Engineer: The target is a bacterial DUF1566 domain-containing protein.

Target sequence: MKSTLTSVRWILSTCAVLLSTSAIADIPPAANECVSNLVETTPSADFTALEGGEVVRHEPTGLEWRRCAEGMSWTGTGCTGSANTWIWQAALRHADAVSGWRLPSISELRTIVERCRTGPAINQQVFPDTPSPSFWSSSPSAERADLAWGVNFHNGSDLWLSKSHPFRVRLVRDGQ

Starting binder: MKLLVPFKSRRLAERMKRLLRELLGGRVRADVFYDDDDGYWYVDVDVNDDGIDVYWESNDEDVEVELRRR

The predicted pose of the binder on its target:
């Protein structure tokens, strides 16, 4: 009469191992390691996954970020699809239409640049499948009415972008 | 001044890079790269002269660059 308990135990152990696997947490950014002598500025330990992984809180800033670029979809382990692009005014309107979220300022967007990496200059464990050129901020140029600030994630530089050209969007919100 | 300038063709991006180097010499770094995702060529421009603004206009055939003093 004890063989049934043994079978149940093995099934439960197998299911527990498979359900608790490191497959979600164990995707190393093999192609995006730190350049020698540089220190990580956005280590994975600084982030807490929220809402089934669709949102991350960056503990040092208290900001919460949508994990995928706008237009992409969270799969449970990464982002799929293609990121949408918007000209600057449309990017602002898109962000306003997503309740509880906003376009980051240049100061906020700068906080998720990984200074020890390039191509892309972002922590790929935290922000997987991030397209590597530019993302909008909500910050206009004070000097040039036709330009606004963004970040080129190919190299991590913040720079001016033409408001009339479409770029990508990652949304942010204040933490609770 | 740092800016990113998009072009539909490599030829126009390389032409802008050449024009900037002719006008500014060592006071500019201009690098051309391609984005497979959106299909555009980009010029990443860094002007090491705070007194100079870069303006440009382009169409499918040509690009013009103008420098203005602040």
């Amino acid at each position: 009469m004890k063989s049934t308990l043994t079978s149940v135990r093995w099934i439960l152990s197998t299911c527990a191992v498979l359900l608790s696997t490191s497959a979600i947490a164990d995707i190393p950014p093999a192609a995006n390691e730190c350049v020698s002598n540089l220190v990580e500025t956005t280590p994975s330990a600084d982030f807490t996954a929220l809402e089934g992984g669709e949102v991350v809180r960056h503990e040092p800033t208290g900001l919460e970020w949508r994990r995928c670029a706008e237009g992409m979809s969270w799969t449970g382990t990464g982002c799929t699809g293609s990121a949408n692009t918007w000209i600057w005014q449309a990017a602002l309107r898109h962000a306003d239409a997503v309740s509880g979220w906003r376009l980051p300022s240049i100061s906020e967007l700068r906080t998720i640049v990984e200074r020890c990496r390039t191509g892309p200059a972002i922590n790929q464990q935290v922000f997987p499948d991030t397209p590597s050129p530019s993302f909008w901020s909500s910050s206009p140029s004070a000097e040039r009415a036709d330009l606004a600030w963004g970040v080129n994630f190919h190299n991590g530089s913040d720079l001016w972008l033409s408001k009339s050209h479409p770029f990508r969007v990652r949304l942010v919100r204040d933490g609770q | 001044m740092k800016l990113l300038v998009p072009f539909k063709s490599r030829r126009l991006a390389e032409r802008m890079k050449r024009l900037l180097r002719e006008l500014l010499g060592g006071r500019v770094r201009a690098d051309v790269f391609y984005d497979d995702d959106d299909g555009y060529w980009y010029v990443d421009v860094d002007v090491n002269d705070d007194g100079i603004d870069v303006y440009w206009e382009s169409n499918d055939e040509d690009v013009e660059v103008e420098l203005r003093r602040r």

Analyst: Every structure and change in binding here is predicted, not measured.

Engineer: What do Met1Lys and Pro6Asp do to the starting binder?

Analyst: It is predicted to bind far worse. Binder Met1 rests on target Trp160, and Pro6 on target His165, but the variant has no reliable placement. Charged side chains may suit these rings poorly.

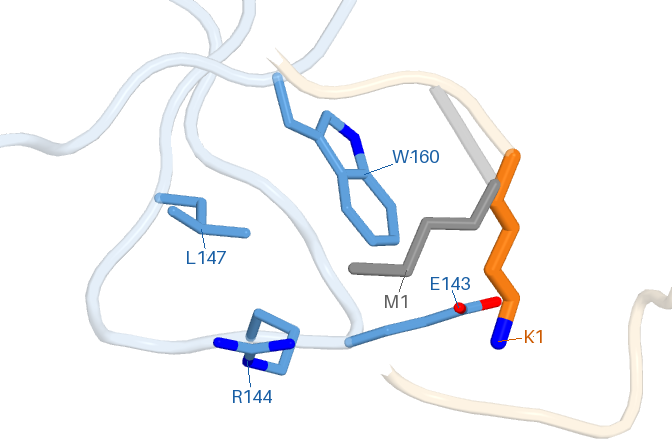
Met1Lys overlaid on the earlier pose, with the old side chain gray, the new orange, and target Glu143, Arg144, Leu147 and Trp160 blue. Each close-up shows one of several predicted models, with close polar atoms joined by dashes; the text follows the consensus of the predictions, so the two can differ.

Engineer: Again from the start, what about Leu3Met and Arg70Val?

Analyst: The modelled interaction gets weaker. Methionine still meets target Trp160, but valine cannot keep arginine's salt bridge to target Glu143, a plausible cost.

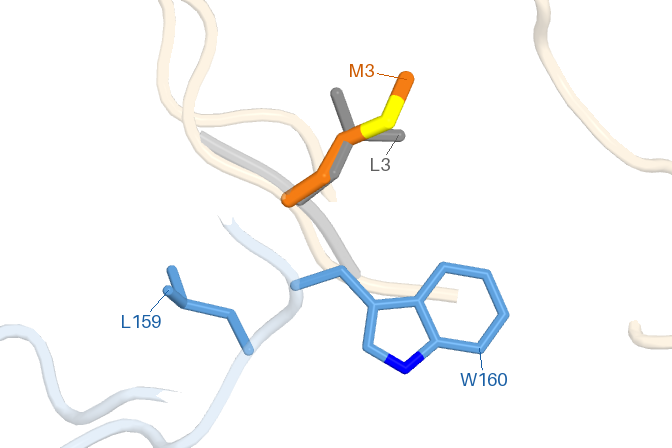
Leu3Met beside target Leu159 and Trp160.

Engineer: And Leu3Ala with Tyr42Leu?

Analyst: That design is far inferior by the score, and its position is uncertain. Alanine shortens a side chain that lies against target Trp160. Leucine lacks the hydroxyl and ring of binder Tyr42, which hydrogen-bonds to target His165 and leans on Phe167.

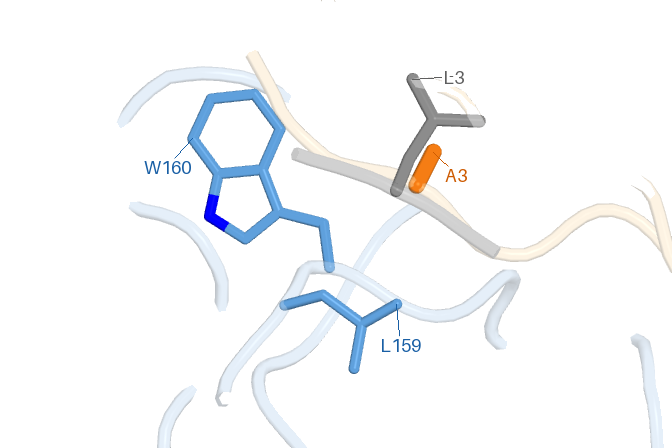
Leu3Ala near target Leu159 and Trp160.

Engineer: Suppose Leu3Ala comes with Lys2Val instead.

Analyst: Predicted binding is again far worse, with no dependable pose. Binder Lys2 touches target Leu159 and pairs backbone to backbone with Trp160. Changing two neighbours may unsettle this strand pairing.

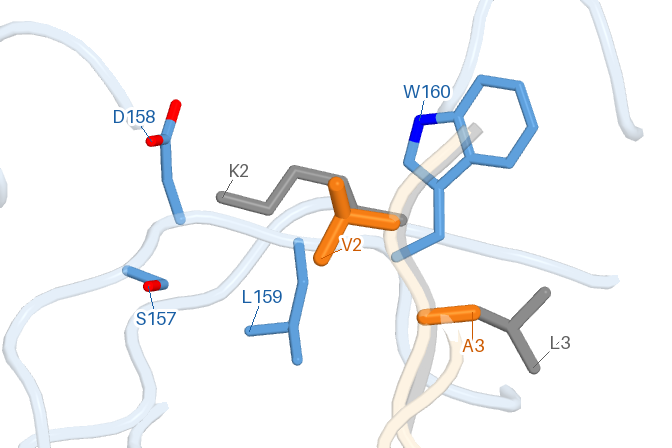
Lys2Val and Leu3Ala with target Ser157, Asp158, Leu159 and Trp160.

Engineer: How do Tyr40Trp and Tyr55Glu fare?

Analyst: The modelled interface improves, and both swaps carry forward in the best design so far. Tryptophan keeps tyrosine's contact with target His165, while glutamate largely gives up the contact with target Arg144. Binder Leu4 also now reaches target Phe167. The broader indole ring may seat this patch better, though neither swap is tested alone.

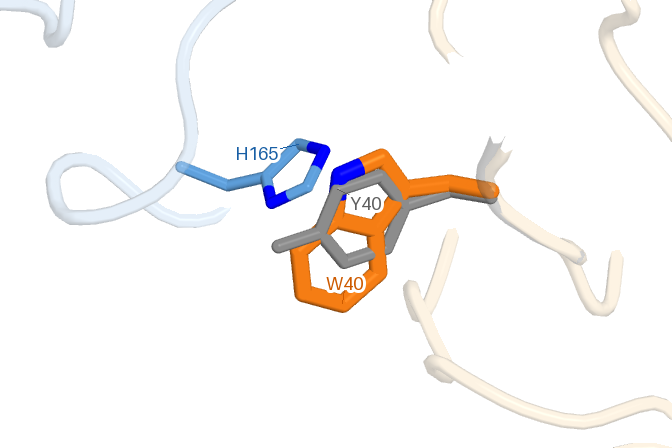
Tyr40Trp at target His165, with the old binder overlaid on the new pose.

Engineer: From there, what about Asp36Pro and Glu55Tyr?

Analyst: Predicted binding is about the same, so neither is kept. Binder position 36 has no lasting target contact either way, and tyrosine again lies against target Arg144. This hints that the earlier gain owes more to binder Trp40, but the proline clouds the comparison.

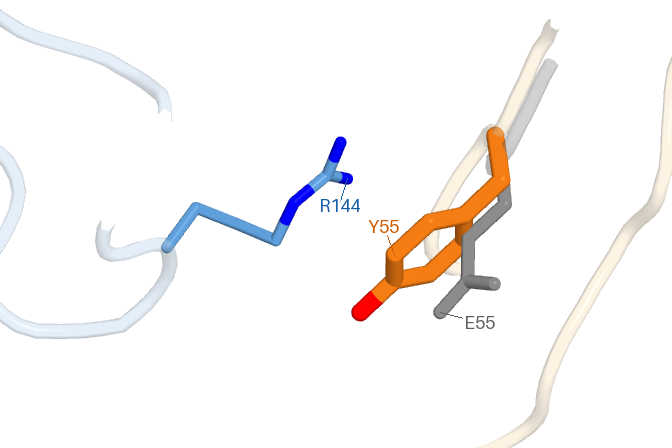
Glu55Tyr beside target Arg144.

Engineer: What happens with Leu4Ala and Trp40Tyr?

Analyst: The modelled interface deteriorates sharply, leaving no trustworthy pose. Binder Leu4 nestles among target Leu159, Leu161 and Phe167, a hydrophobic patch that alanine is probably too small to cover. Shrinking the ring at target His165 may add to the loss.

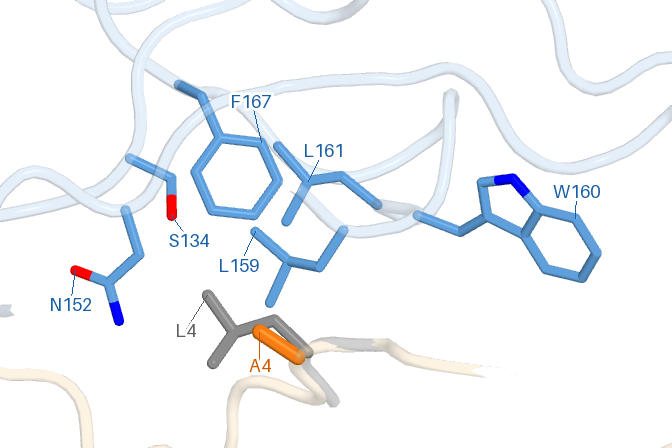
Leu4Ala with target residues including Leu159, Leu161 and Phe167.

Engineer: And Leu4Phe with Asp44Tyr?

Analyst: This design is predicted to bind far worse and cannot be placed reliably. Phenylalanine may crowd leucine's hydrophobic site, while tyrosine replaces a small carboxylate that hydrogen-bonds to target Asn152 and Asn155. Either could be responsible.

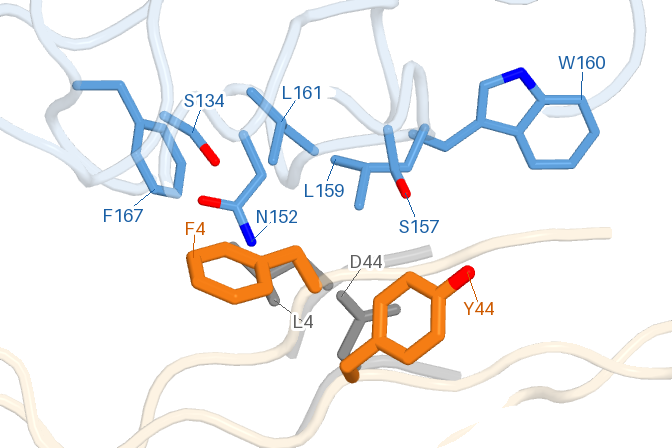
Leu4Phe and Asp44Tyr with target residues including Asn152, Leu159, Leu161 and Phe167.

Engineer: What do Asp53Glu and Arg70Lys change?

Analyst: The modelled interaction holds roughly steady, and neither swap is adopted. Glutamate preserves the salt bridge to target Arg144, and lysine the one to target Glu143. Charge seems to matter more here than exact shape.

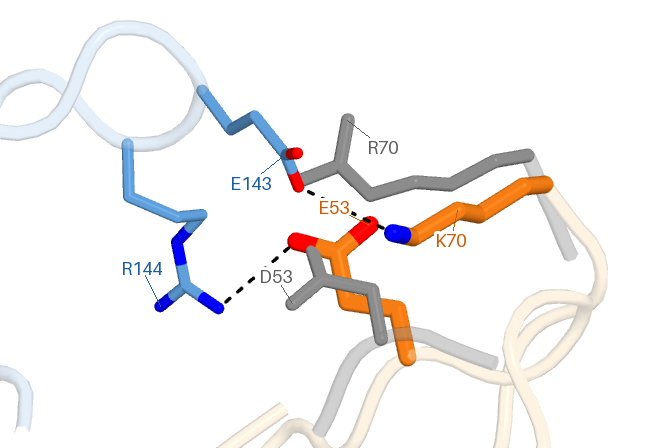
Arg70Lys and Asp53Glu with target Glu143 and Arg144.

Engineer: How about Asp38Ser and Val54Met?

Analyst: The result is inferior by the score. Binder Asp38 grazes target His165 and Arg168, whereas serine brushes only the latter. Methionine retains valine's backbone hydrogen bond to target Arg144. These small differences do not clearly explain the drop.

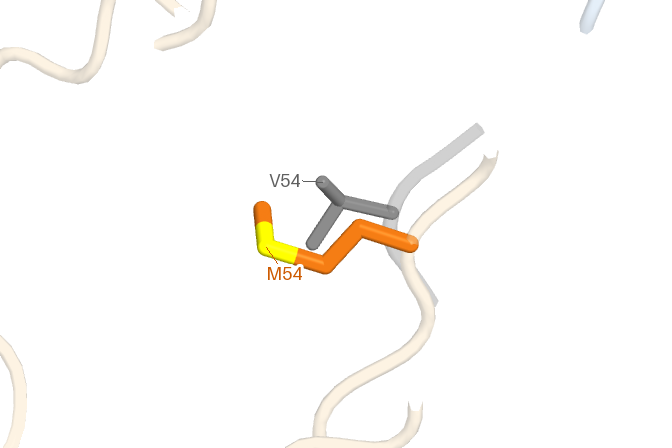
Val54Met, with no target residue near enough to draw.

Engineer: What if Trp40Tyr accompanies Asp44Tyr?

Analyst: The modelled interaction gets much weaker. Binder Tyr40 still meets target His165, but binder Leu4 loses target Phe167. At position 44, the binder trades hydrogen bonds with target Asn152 and Asn155 for one with Ser157, and presses against Ser157 and Leu159. The new contacts apparently do not repay the combined losses.

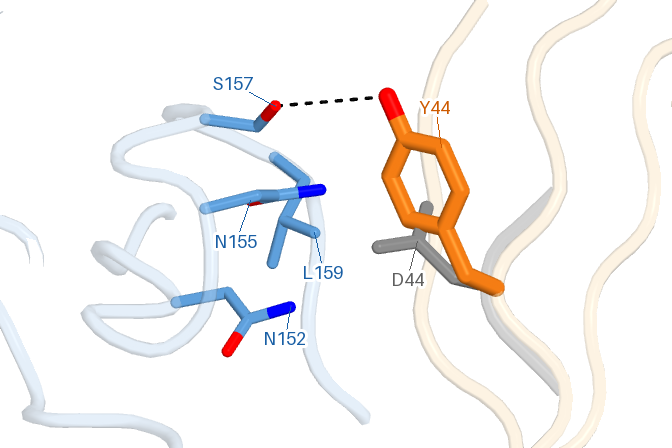
Asp44Tyr among target Asn152, Asn155, Ser157 and Leu159.

Engineer: And Leu3Phe with Val54Glu?

Analyst: Expected binding is far worse, and no convincing pose emerges. The bulkier phenylalanine may fit poorly where leucine meets target Trp160. Binder Val54 holds target Arg144 through its backbone, so that contact says little about glutamate's effect.

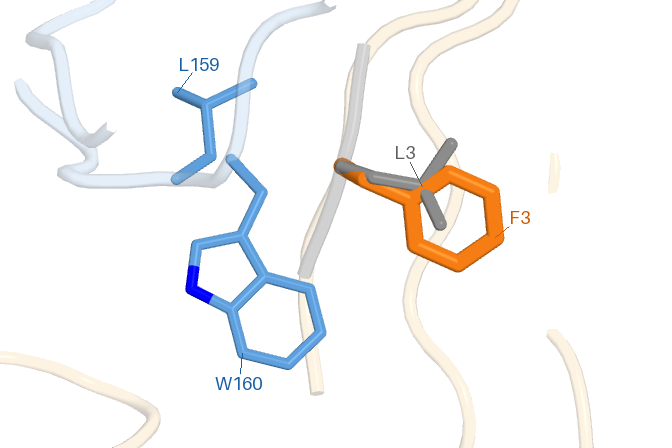
Leu3Phe beside target Leu159 and Trp160.

Engineer: What comes of Leu3Gln and Arg70Glu?

Analyst: The modelled interface deteriorates greatly. Glutamine stays against target Trp160, and binder Lys2 even gains a hydrogen bond and packing with target Ser157. However, the salt bridge to target Glu143 disappears, and the two glutamates may repel each other.

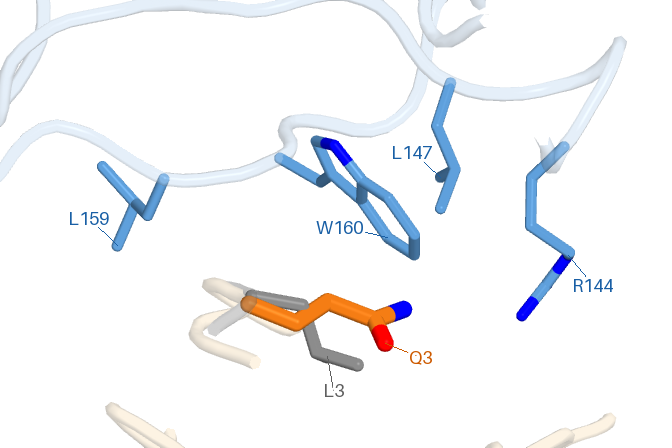
Leu3Gln with target Arg144, Leu147, Leu159 and Trp160.

Engineer: What about Phe7Leu and Met16Phe?

Analyst: This design is predicted to bind better and becomes the best design so far, keeping both swaps. Binder position 7 lies in the first strand and 16 in the helix, and neither steadily touches the target before or after. Contacts do not explain the gain, though altered packing within the binder might.

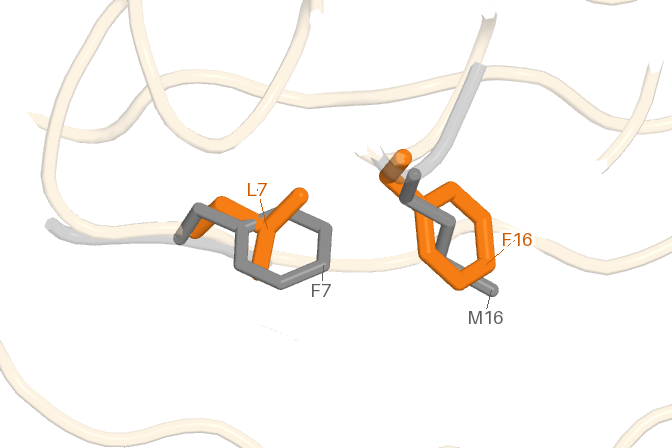
Phe7Leu and Met16Phe, with no target residue near enough to draw.

Engineer: On that design, how do Phe33Trp and Asp35Gln fare?

Analyst: The pair is far inferior by the score. The binder's ring at 33 shifts from target His154 to Pro133. Glutamine keeps aspartate's contact with target Pro133 but, being neutral, loses the salt bridge to target Arg168. Both changes could contribute.

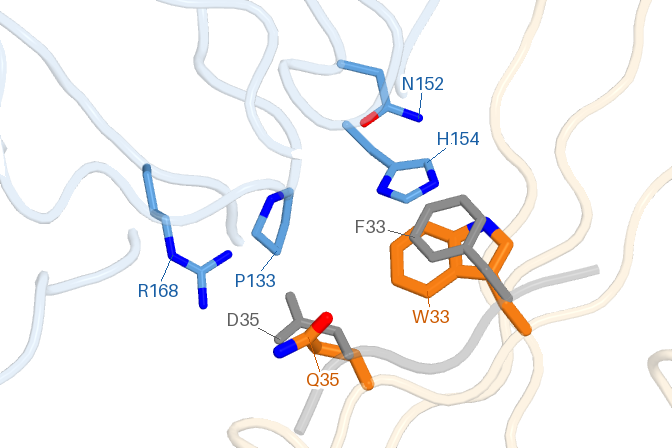
Asp35Gln and Phe33Trp with target Pro133, Asn152, His154 and Arg168.

Engineer: And Asp44Phe with Glu55Tyr?

Analyst: The modelled interaction gets weaker. Phenylalanine lies against target Ser157 and Leu159 but cannot make aspartate's hydrogen bonds to Asn152 and Asn155. Tyrosine restores fuller contact with target Arg144. Since Glu55Tyr also appears in a design with little predicted change, the lost hydrogen bonds are the likelier cause.

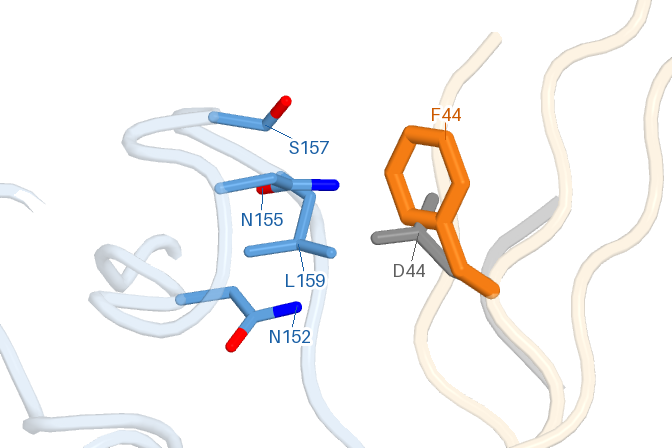
Asp44Phe among target Asn152, Asn155, Ser157 and Leu159.

Engineer: What do Leu4Arg and Asp53Glu do?

Analyst: The design is predicted to bind far worse, with its placement unresolved. Binder Asp53 rests against target Arg144 and forms a salt bridge, which glutamate preserves in an earlier design. Suspicion therefore falls on bringing arginine's charge to target Leu159, Leu161 and Phe167.

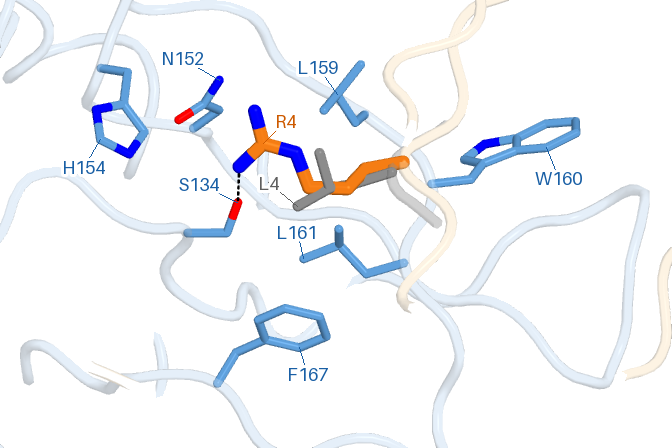
Leu4Arg with target residues including Leu159, Trp160, Leu161 and Phe167.

Engineer: Which design is best overall?

Analyst: The one carrying Phe7Leu, Met16Phe, Tyr40Trp and Tyr55Glu. It is predicted to bind far better than the start, with a confidently modelled interface.

Final binder: MKLLVPLKSRRLAERFKRLLRELLGGRVRADVFYDDDDGWWYVDVDVNDDGIDVEWESNDEDVEVELRRR

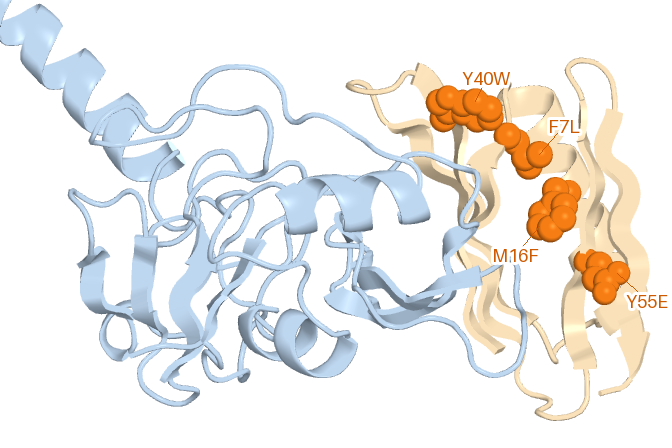
The final complex, with the target pale blue, the binder pale orange and side chains that differ from the start as orange spheres.

Engineer: What does this target want from a binder?

Analyst: The predictions favor a first strand whose Lys2 and Leu4 pair with the backbone of target Trp160, with binder Met1 against that residue. Binder position 4 appears to need a medium-sized hydrophobe for target Leu159, Leu161 and Phe167. Binder Pro6, Trp40 and Tyr42 gather around target His165, with the tyrosine adding a hydrogen bond, and binder Phe33 meets target His154.

They also favor a small hydrogen-bond acceptor, binder Asp44, facing target Asn152 and Asn155, along with matched charges: acids at binder 35 and 53 for target Arg168 and Arg144, and a base at binder 70 for target Glu143.

Because the swaps come in pairs, individual effects remain inferences. Still, the predictions argue against shrinking, enlarging or charging binder Leu4, replacing its Leu3 or Val54, putting an aromatic ring at 44, or removing the charges that form salt bridges.